The target is an anti-sigma factor antagonist from Actinomycetota.

Target sequence: MPLTTTSTSTADSVVITLVGDLDAAGAPILADDVERALQRDVKRLVLDLNELNYLSSAGLRQLVYAQQKMNDDVQIVLVGANTRVAQTIRLVGFDQSVVMTDQLPE

Starting antibody Fv, numbered sequentially along each chain: VH: QVQLVQSGAEVKKPGASVKVSCKASGYTFTSYYINWMRQAPGQGLEWMGWIRPANGETKYADKFQGRVTFTLDTSISTAYMELSRLRSDDTAVYYCARSAAPSTSFTYWGQGTLVTVSS VL: DVVMTQSPLSLPVTLGQPASISCRSSQSVQDLIGINRLHWYLQKPGQSPQLLIYKASSRASGVPDRFSGSGSGTDFTLKISRVEAEDVGVYYCMQNPQLTATFGQGTKLEIK

A model of the two together, with the target as the first chain:
Amino acid sequence: MPLTTTSTSTADSVVITLVGDLDAAGAPILADDVERALQRDVKRLVLDLNELNYLSSAGLRQLVYAQQKMNDDVQIVLVGANTRVAQTIRLVGFDQSVVMTDQLPE
Amino acid sequence: QVQLVQSGAEVKKPGASVKVSCKASGYTFTSYYINWMRQAPGQGLEWMGWIRPANGETKYADKFQGRVTFTLDTSISTAYMELSRLRSDDTAVYYCARSAAPSTSFTYWGQGTLVTVSS
Amino acid sequence: DVVMTQSPLSLPVTLGQPASISCRSSQSVQDLIGINRLHWYLQKPGQSPQLLIYKASSRASGVPDRFSGSGSGTDFTLKISRVEAEDVGVYYCMQNPQLTATFGQGTKLEIK
Repeated sequence: MPLTTTSTSTADSVVITLVGDLDAAGAPILADDVERALQRDVKRLVLDLNELNYLSSAGLRQLVYAQQKMNDDVQIVLVGANTRVAQTIRLVGFDQSVVMTDQLPE
Repeated sequence: QVQLVQSGAEVKKPGASVKVSCKASGYTFTSYYINWMRQAPGQGLEWMGWIRPANGETKYADKFQGRVTFTLDTSISTAYMELSRLRSDDTAVYYCARSAAPSTSFTYWGQGTLVTVSS
Repeated sequence: DVVMTQSPLSLPVTLGQPASISCRSSQSVQDLIGINRLHWYLQKPGQSPQLLIYKASSRASGVPDRFSGSGSGTDFTLKISRVEAEDVGVYYCMQNPQLTATFGQGTKLEIK
């Protein structure tokens, strides 16, 4: 499934909703969304993964790269990762530098 | 803006317990971790552990395991550190600090709370 | 347990001159995805610590560009290109690539 994204903003957050597969083809799409979010001086970057089916190693590298570009105080929140996606994230320890949750933050 | 305000200085006898508070403001309390450190007079910083306000999960440094307890009152955006069976070498300034996740840096710090343990 | 060793422990510097502080870890500070989880803090006299550098080389918000961090794995350096009076204090490195954190002993920088 090709990745599609939509973005919404609040006063201190950007929410990017990911639908489909975050793989080598999808990584540049997310990269562009993250770059735009970084221009807004946000306190949180929320990635809504409720409709994300698959996360490849290339997709994971893009998540890591997005985190690396942010100040340590900007929180990345991963919402609604399915069991396989969540295990991929935890296996490499990325869950220790982001927030994983089942519910969108207000 | 983001602020962590700690409770005032305390004087305790050996064998007692102390409970230091850390009240957060300027952000969503349950979104970030609270770390606790201490600094004995003239000494360096020592990490004691963290608590995750979202779910109450804790991690304690091995040195303090069994003597320290972190708790929360999320209704007033406050974290607590309780240290029991105090000894004179627990005399220190105790700090809370916020982090986004366990492996991230500590970006906002409380003003510190001096705890003096004297016989 | 991870041991973080700073050198020197005392660093007198002439105003306007460079300064360099070493931090060495007994174990790699890289996490499983290769990020160096090594951070630097400054504690000015009478103040709480403040973040200077995170992830070995990234400057925290508001930190002047005369501060730079470098290194990888176990060996890290904080440099100040031109020391100013406001840089006086104790510098700490800290590592946290897993669930726990460890500080170095501190380096006291003072103007001679």

All structures and binding effects described here are computed predictions, not measurements.

## Design 1: VL Tyr54Arg

With VL tyrosine 54 mutated to arginine, predicted affinity for the target goes down. The tyrosine, a framework residue, lies against target Asn71 and Asp72 and hydrogen-bonds to Asn71. Arginine might seem a natural partner for the aspartate, but the variant cannot be placed reliably on the target, so its contacts are unknown. The starting sequence remains the working design.

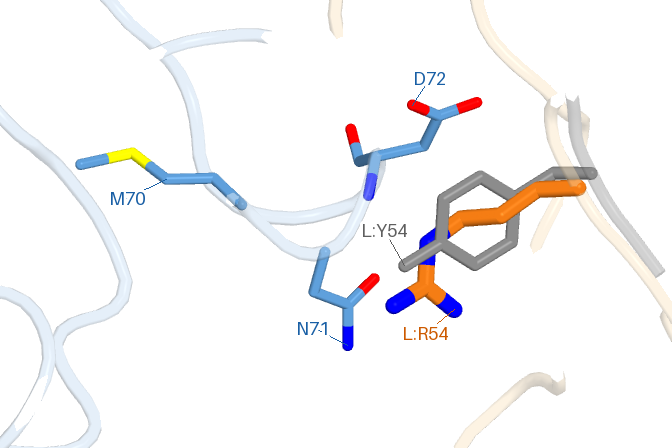
VL Tyr54Arg beside target Met70, Asn71 and Asp72, with the old side chain gray, the new one orange and target residues blue. Dashes in these pictures mark polar contacts in a single prediction; only those that persist from model to model count as bonds in the text.

## Design 2: VH Tyr32Arg

Next to the working design, the variant with VH tyrosine 32 changed to arginine is predicted to bind better. In CDR-H1, the tyrosine hydrogen-bonds to the backbone of target Asp73 and rests against Gln75. Arginine keeps these contacts and adds hydrogen bonds to target Gln75 and the Lys43 backbone. Its guanidinium group, a versatile donor, may suit this polar site well enough to offset the like charge of nearby target Arg44. The mutation is carried forward.

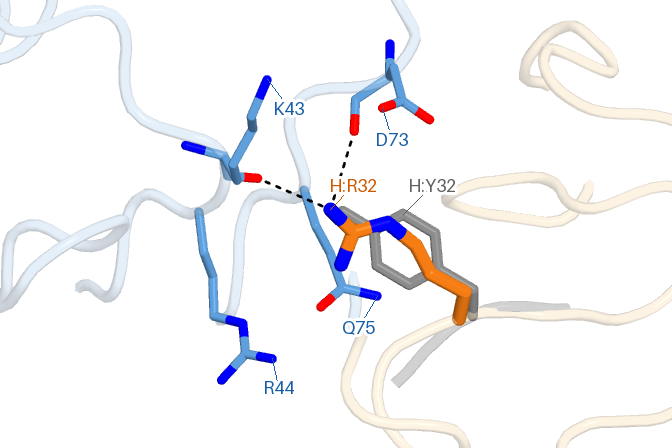
VH Tyr32Arg with target Lys43, Arg44, Asp73 and Gln75.

## Design 3: VH Arg52Phe

Compared with the working design, the binder carrying VH arginine 52 to phenylalanine shows a gain in predicted affinity. This CDR-H2 position gives up a hydrogen bond to the backbone of target Met100 and instead packs against Val99, in a target strand. Covering a nonpolar valine with a ring is plausibly worth more than a hydrogen bond that water could also supply. VH Phe52 joins the working design.

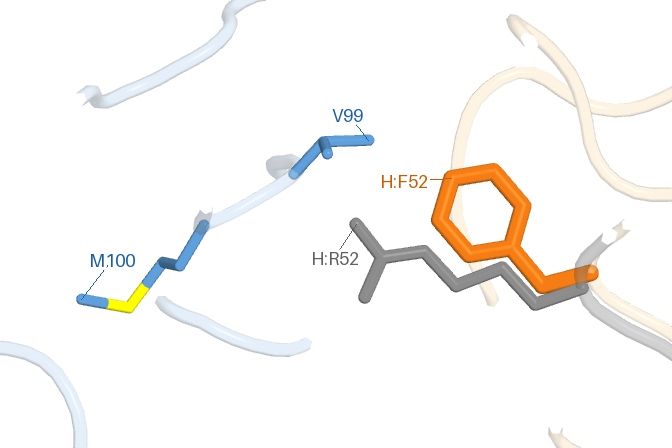
VH Arg52Phe near target Val99 and Met100.

## Design 4: VH Ser103Thr

The VH serine 103 to threonine variant is expected to bind about as well as the working design. Either residue at this CDR-H3 position touches target Gln96 and hydrogen-bonds to its backbone through both main chain and hydroxyl. Threonine also bonds to target Ser97, with no evident benefit. Serine stays in the working design.

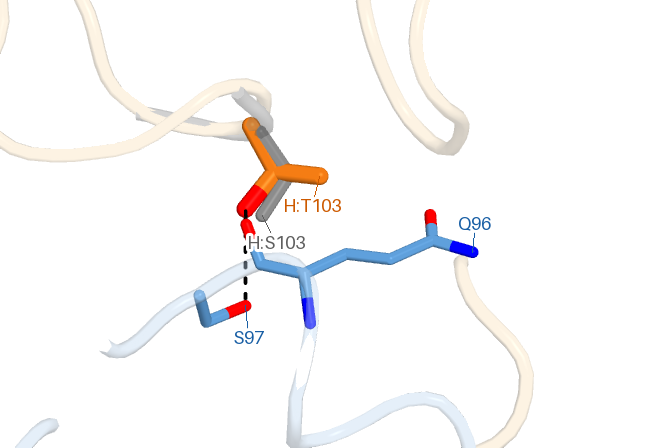
VH Ser103Thr beside target Gln96 and Ser97.

## Design 5: VH Ala101Ser

Mutating VH alanine 101 to serine sharply reduces predicted binding. The alanine methyl, in CDR-H3, fits against target Ser97 and Val98. Serine hydrogen-bonds to the target Gln96 backbone but loses Val98, and VH Ser103 no longer packs against Gln96. New hydrogen bonds from VL Lys55 to the target backbone do not compensate, suggesting that this spot needs a small nonpolar group. Alanine is retained.

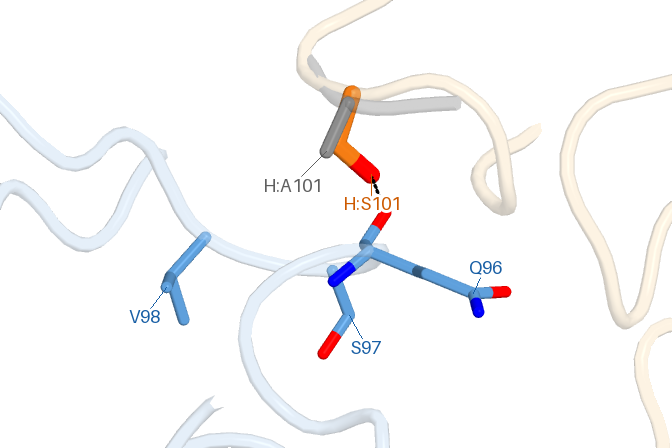
VH Ala101Ser with target Gln96, Ser97 and Val98.

## Design 6: VH Thr104Phe

When VH threonine 104 is mutated to phenylalanine, computed affinity falls steeply. The threonine sits in CDR-H3 against Asp72 of a target loop. No dependable bound structure emerges for the variant, so the cause is uncertain, although a bulky nonpolar ring could be hard to fit beside a carboxylate. The mutation is dropped.

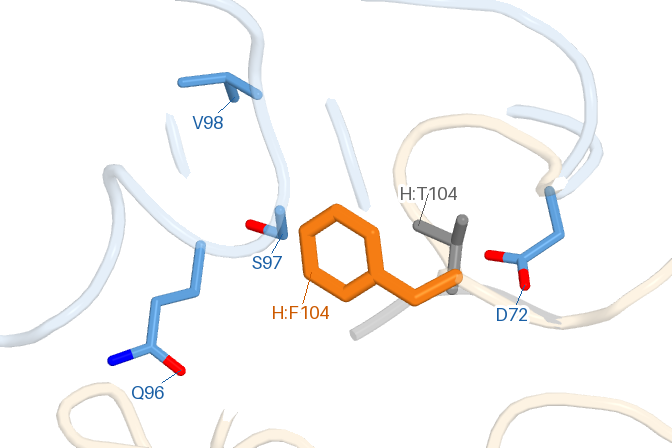
VH Thr104Phe laid onto the working design's pose, with target Asp72, Gln96, Ser97 and Val98.

## Design 7: VH Phe52Val

Set beside the working design, the VH phenylalanine 52 to valine variant is predicted to bind far worse. Where the ring reaches target Val99, valine makes no lasting contact. VH Ala101 also loses target Val98, and VL Arg37 loses a hydrogen bond to target Gln67. Nonpolar character apparently helps only if the side chain can span the gap. Phenylalanine stays.

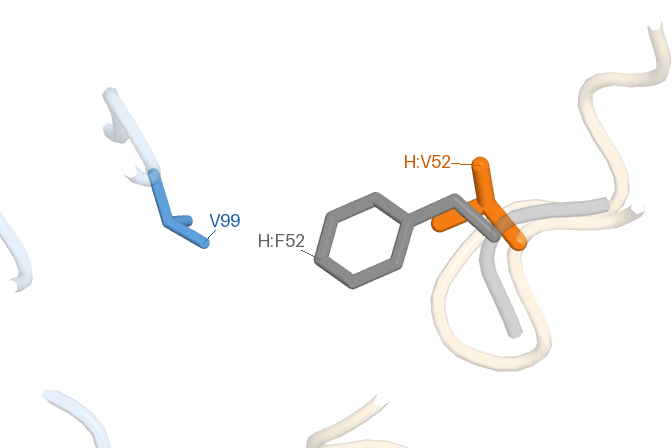
VH Phe52Val with target Val99.

## Design 8: VH Phe52Tyr

Relative to the working design, the binder carrying VH phenylalanine 52 to tyrosine shows essentially no change in predicted affinity. Tyrosine covers target Val99 as phenylalanine does, although VH Arg32 loses its contacts with target Gln75. The shared aromatic ring seems to be what matters, and the hydroxyl brings no net advantage. The working design is unchanged.

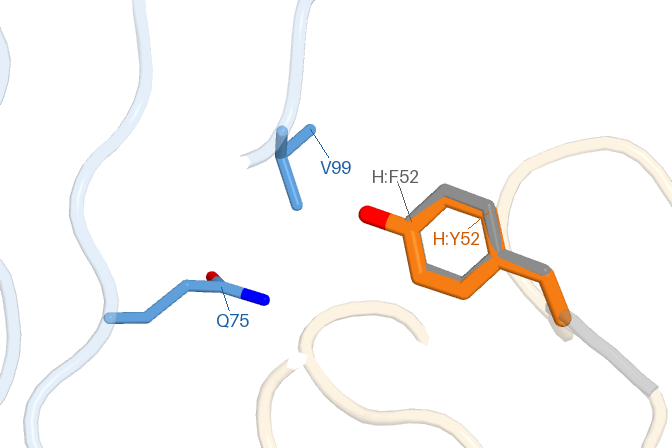
VH Phe52Tyr with target Gln75 and Val99.

## Design 9: VH Ser103Thr and VL Pro97Leu

The variant combining VH serine 103 to threonine with VL proline 97 to leucine is expected to bind more tightly than the working design. Threonine preserves the serine's contacts with target Gln96. In CDR-L3, the proline only grazes that glutamine, and leucine has no persistent target contact. Elsewhere, VH Ala100 gains packing against target Asp73, while VL Arg37 loses its hydrogen bond to target Gln67.

Because the threonine alone is neutral in design 4, the gain probably comes from the leucine or from the pairing. Direct contacts do not explain it, though an effect on loop shape is possible. Both mutations are carried forward.

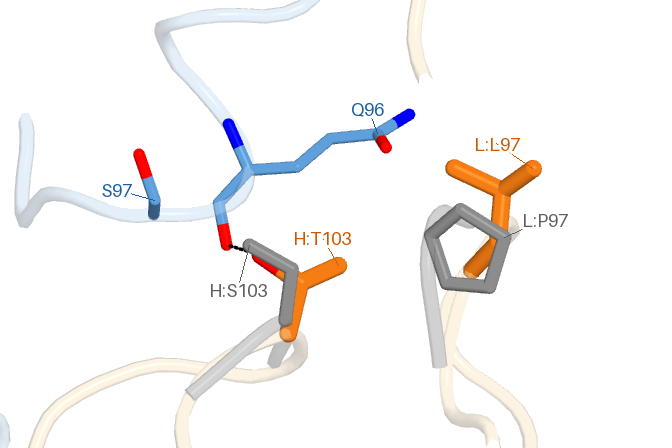
VH Ser103Thr and VL Pro97Leu with target Gln96 and Ser97.

## Design 10: VL Ile33Phe

On mutation of VL isoleucine 33 to phenylalanine, predicted affinity declines. The isoleucine, in CDR-L1, meets a nonpolar helical surface at target Val64 and Val92. Phenylalanine touches these and also target Leu60 and Phe94. Wider contact need not mean a better fit, and the rigid ring may sit less comfortably here than an aliphatic chain. Isoleucine is kept.

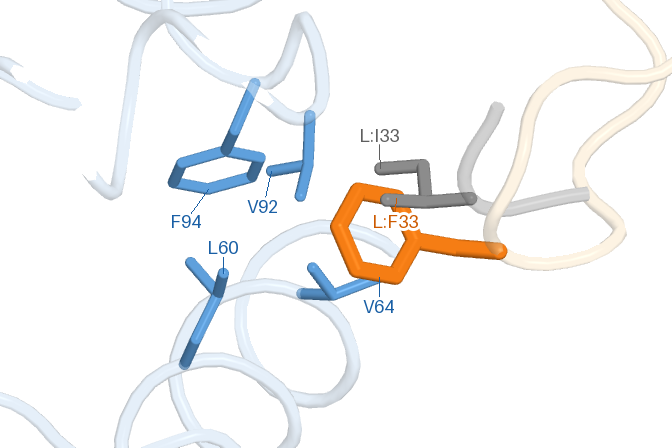
VL Ile33Phe among target Leu60, Val64, Val92 and Phe94.

## Design 11: VL Ile33Leu

With VL isoleucine 33 mutated to leucine, modelled affinity holds about steady. Leucine retains target Val64 and Val92 and adds Phe94. Taken with design 10, this suggests that the patch accepts a medium-sized aliphatic side chain with either branching pattern. The mutation is not adopted.

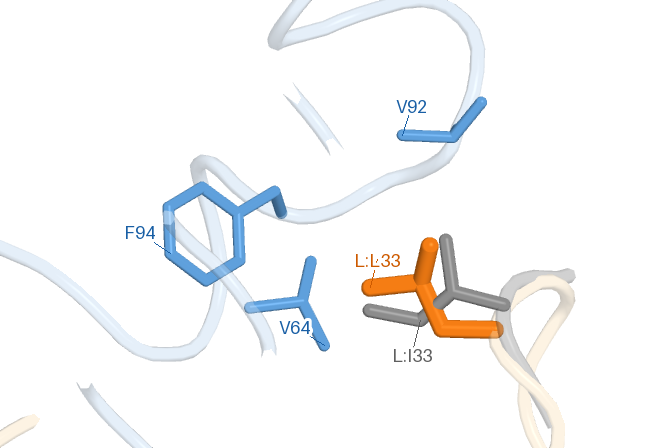
VL Ile33Leu beside target Val64, Val92 and Phe94.

## Design 12: VH Arg32Tyr

Next to the working design, the variant returning VH arginine 32 to tyrosine is predicted to bind worse. Here tyrosine, like arginine, bonds to the backbones of target Lys43 and Asp73 and lies against Gln75, but VH Ala100 loses its packing with Asp73. The ranking agrees with design 2, yet the similar contacts imply that reaching target Lys43 cannot alone explain the advantage of arginine. VH Arg32 remains.

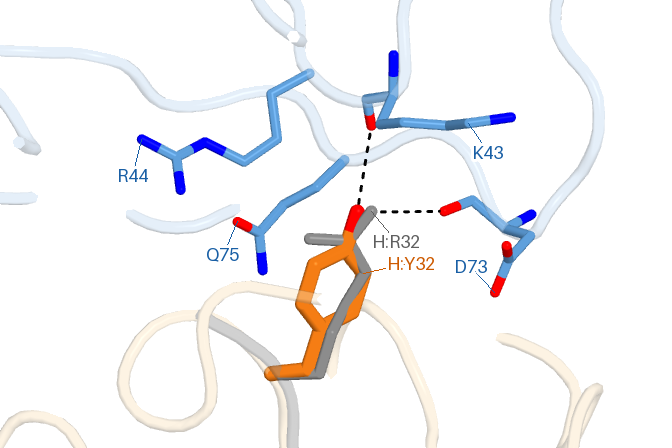
VH Arg32Tyr with target Lys43, Arg44, Asp73 and Gln75.

## Design 13: VH Phe52Lys and VL Leu99Glu

In comparison to the working design, the binder carrying VH phenylalanine 52 to lysine and VL leucine 99 to glutamate shows a large loss of predicted affinity. Lysine gives up target Val99 and finds no stable partner, whereas the CDR-L3 glutamate still touches target Gln96, as leucine does. VH Ala100 also loses its hold on target Gln75, and VH Ala101 on Val98. Harm from removing the ring would agree with design 7, but the effects of the mutations cannot be separated. Neither is kept.

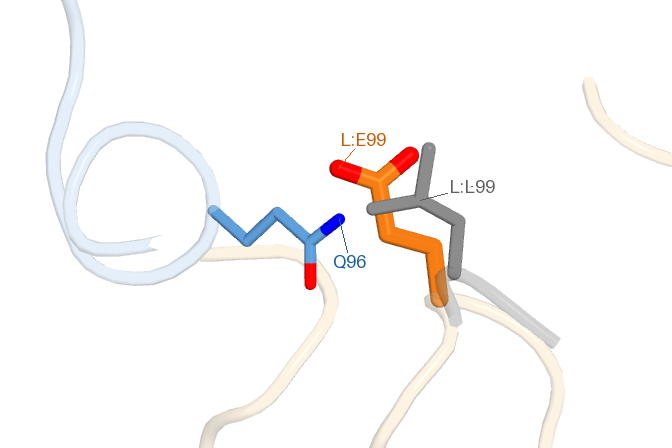
VL Leu99Glu beside target Gln96.

## Design 14: VH Pro102Lys and VL Ile35Thr

The variant pairing VH proline 102 to lysine with VL isoleucine 35 to threonine is expected to bind far less tightly than the working design. The proline only brushes target Gln96, while the CDR-L1 isoleucine leans on target Gln68 in a helix. The variant's placement is too uncertain to give contacts. A more flexible CDR-H3, poorer packing by threonine, or both could be responsible. Both mutations are discarded.

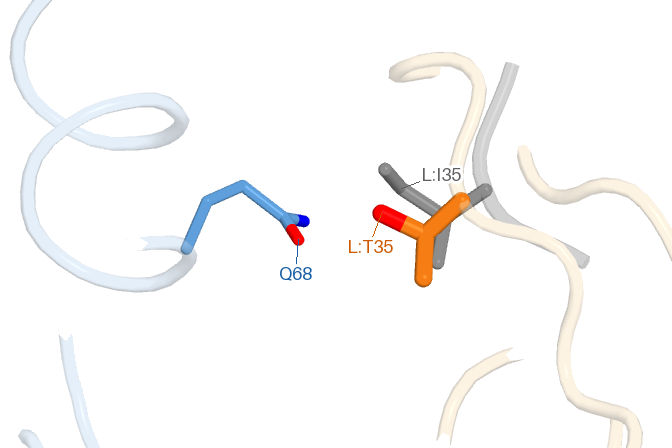
VL Ile35Thr laid onto the working design's pose, near target Gln68.

## Design 15: VH Arg32Lys

The effect of mutating VH arginine 32 to lysine is to weaken predicted binding greatly. Lysine keeps the hydrogen bond to the target Asp73 backbone but loses the Lys43 backbone and the packing against Gln75. Positive charge alone appears insufficient. Arginine and tyrosine both offer a flat group that can lie along the glutamine, which may be why both fare better than lysine. Arginine is retained.

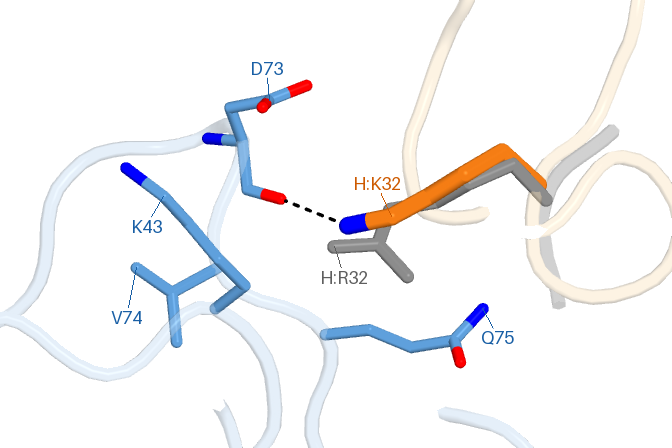
VH Arg32Lys with target Lys43, Asp73, Val74 and Gln75.

## Design 16: VH Ala100Gly

Under the mutation of VH alanine 100 to glycine, computed affinity goes down. This CDR-H3 residue keeps its main-chain hydrogen bond to target Gln75, but without the methyl it no longer packs against Asp73 or Gln75. VH Arg32 and VH Thr107 also lose hydrogen bonds to target Asp73, so the methyl may help seat its neighbours. Alanine stays.

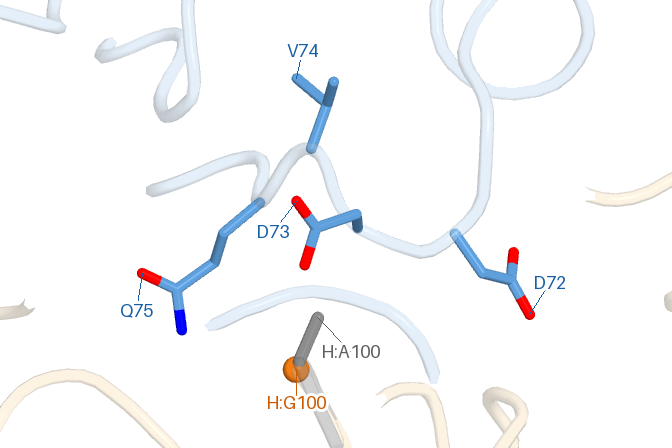
VH Ala100Gly beside target Asp72, Asp73, Val74 and Gln75.

## Design 17: VH Ala100Asn

Against the working design, the VH alanine 100 to asparagine variant is predicted to bind much worse. Asparagine maintains the contacts with target Gln75 and bonds to the Asp72 backbone, but stops packing against Asp73. VH Arg32 loses its bonds to the target backbone, and VH Thr107 its bond to target Asp73. The larger polar group seems to disturb more than it adds, and it is not adopted.

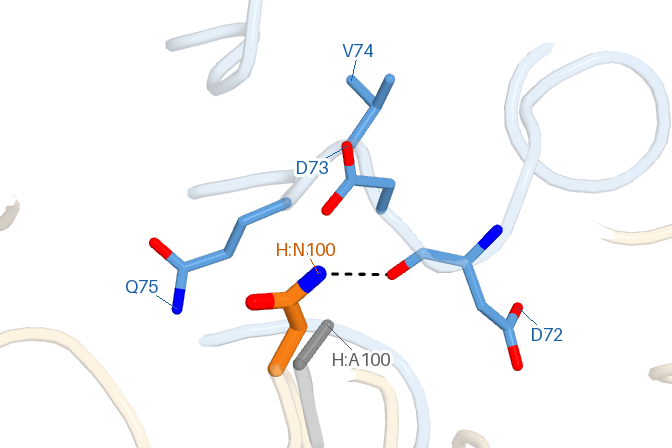
VH Ala100Asn with target Asp72, Asp73, Val74 and Gln75.

## Design 18: VH Thr103Leu

Compared with the working design, the binder carrying VH threonine 103 to leucine shows a loss of predicted affinity. Leucine preserves the main-chain hydrogen bond and packing with target Gln96, but has no hydroxyl to offer that residue's backbone. Since serine and threonine perform alike in design 4, the hydroxyl is probably the useful feature. Threonine is kept.

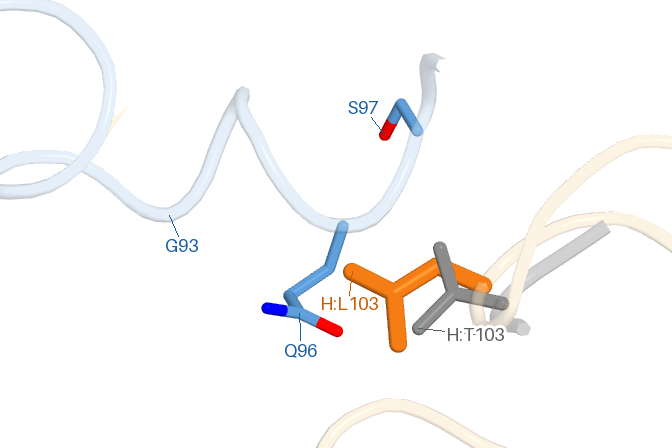
VH Thr103Leu near target Gly93, Gln96 and Ser97.

## What the target asks of a binder

The best overall is design 9, which is predicted to bind far better than the start and has a confidently modelled interface. It carries VH Arg32, VH Phe52, VH Thr103 and VL Leu97.

Final sequence: VH: QVQLVQSGAEVKKPGASVKVSCKASGYTFTSRYINWMRQAPGQGLEWMGWIFPANGETKYADKFQGRVTFTLDTSISTAYMELSRLRSDDTAVYYCARSAAPTTSFTYWGQGTLVTVSS VL: DVVMTQSPLSLPVTLGQPASISCRSSQSVQDLIGINRLHWYLQKPGQSPQLLIYKASSRASGVPDRFSGSGSGTDFTLKISRVEAEDVGVYYCMQNLQLTATFGQGTKLEIK

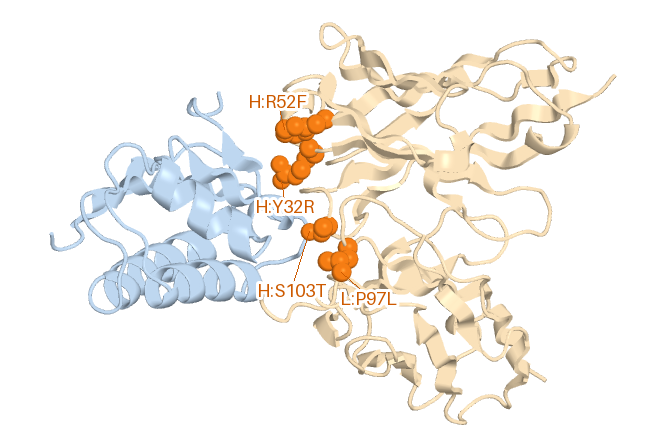
The whole final complex, with the target pale blue, the binder pale orange and side chains that differ from the start as orange spheres.

Along the target's polar stretch from Asp72 to Gln75, the predictions favor arginine at VH 32, alanine at VH 100 and threonine over phenylalanine at VH 104. A salt bridge from VH Arg98 and hydrogen bonds from VH Ser105 and Thr107 complete this network. Along target Gln96 to Val99, they favor alanine at VH 101, a small hydroxyl-bearing residue at VH 103 and an aromatic ring at VH 52.

In VL, they favor isoleucine or leucine at position 33, against target Val64 and Val92, and tyrosine at 54, against target Asn71 and Asp72. VL Leu97 is favored in the company of VH Thr103, although it has no steady target contact.

The predictions argue against lysine at VH 32, valine at VH 52, glycine or asparagine at VH 100, serine at VH 101, leucine at VH 103, phenylalanine at VL 33 and arginine at VL 54, as well as the paired mutations of designs 13 and 14. In these models, an added hydrogen bond is a poor trade when it costs the packing around it.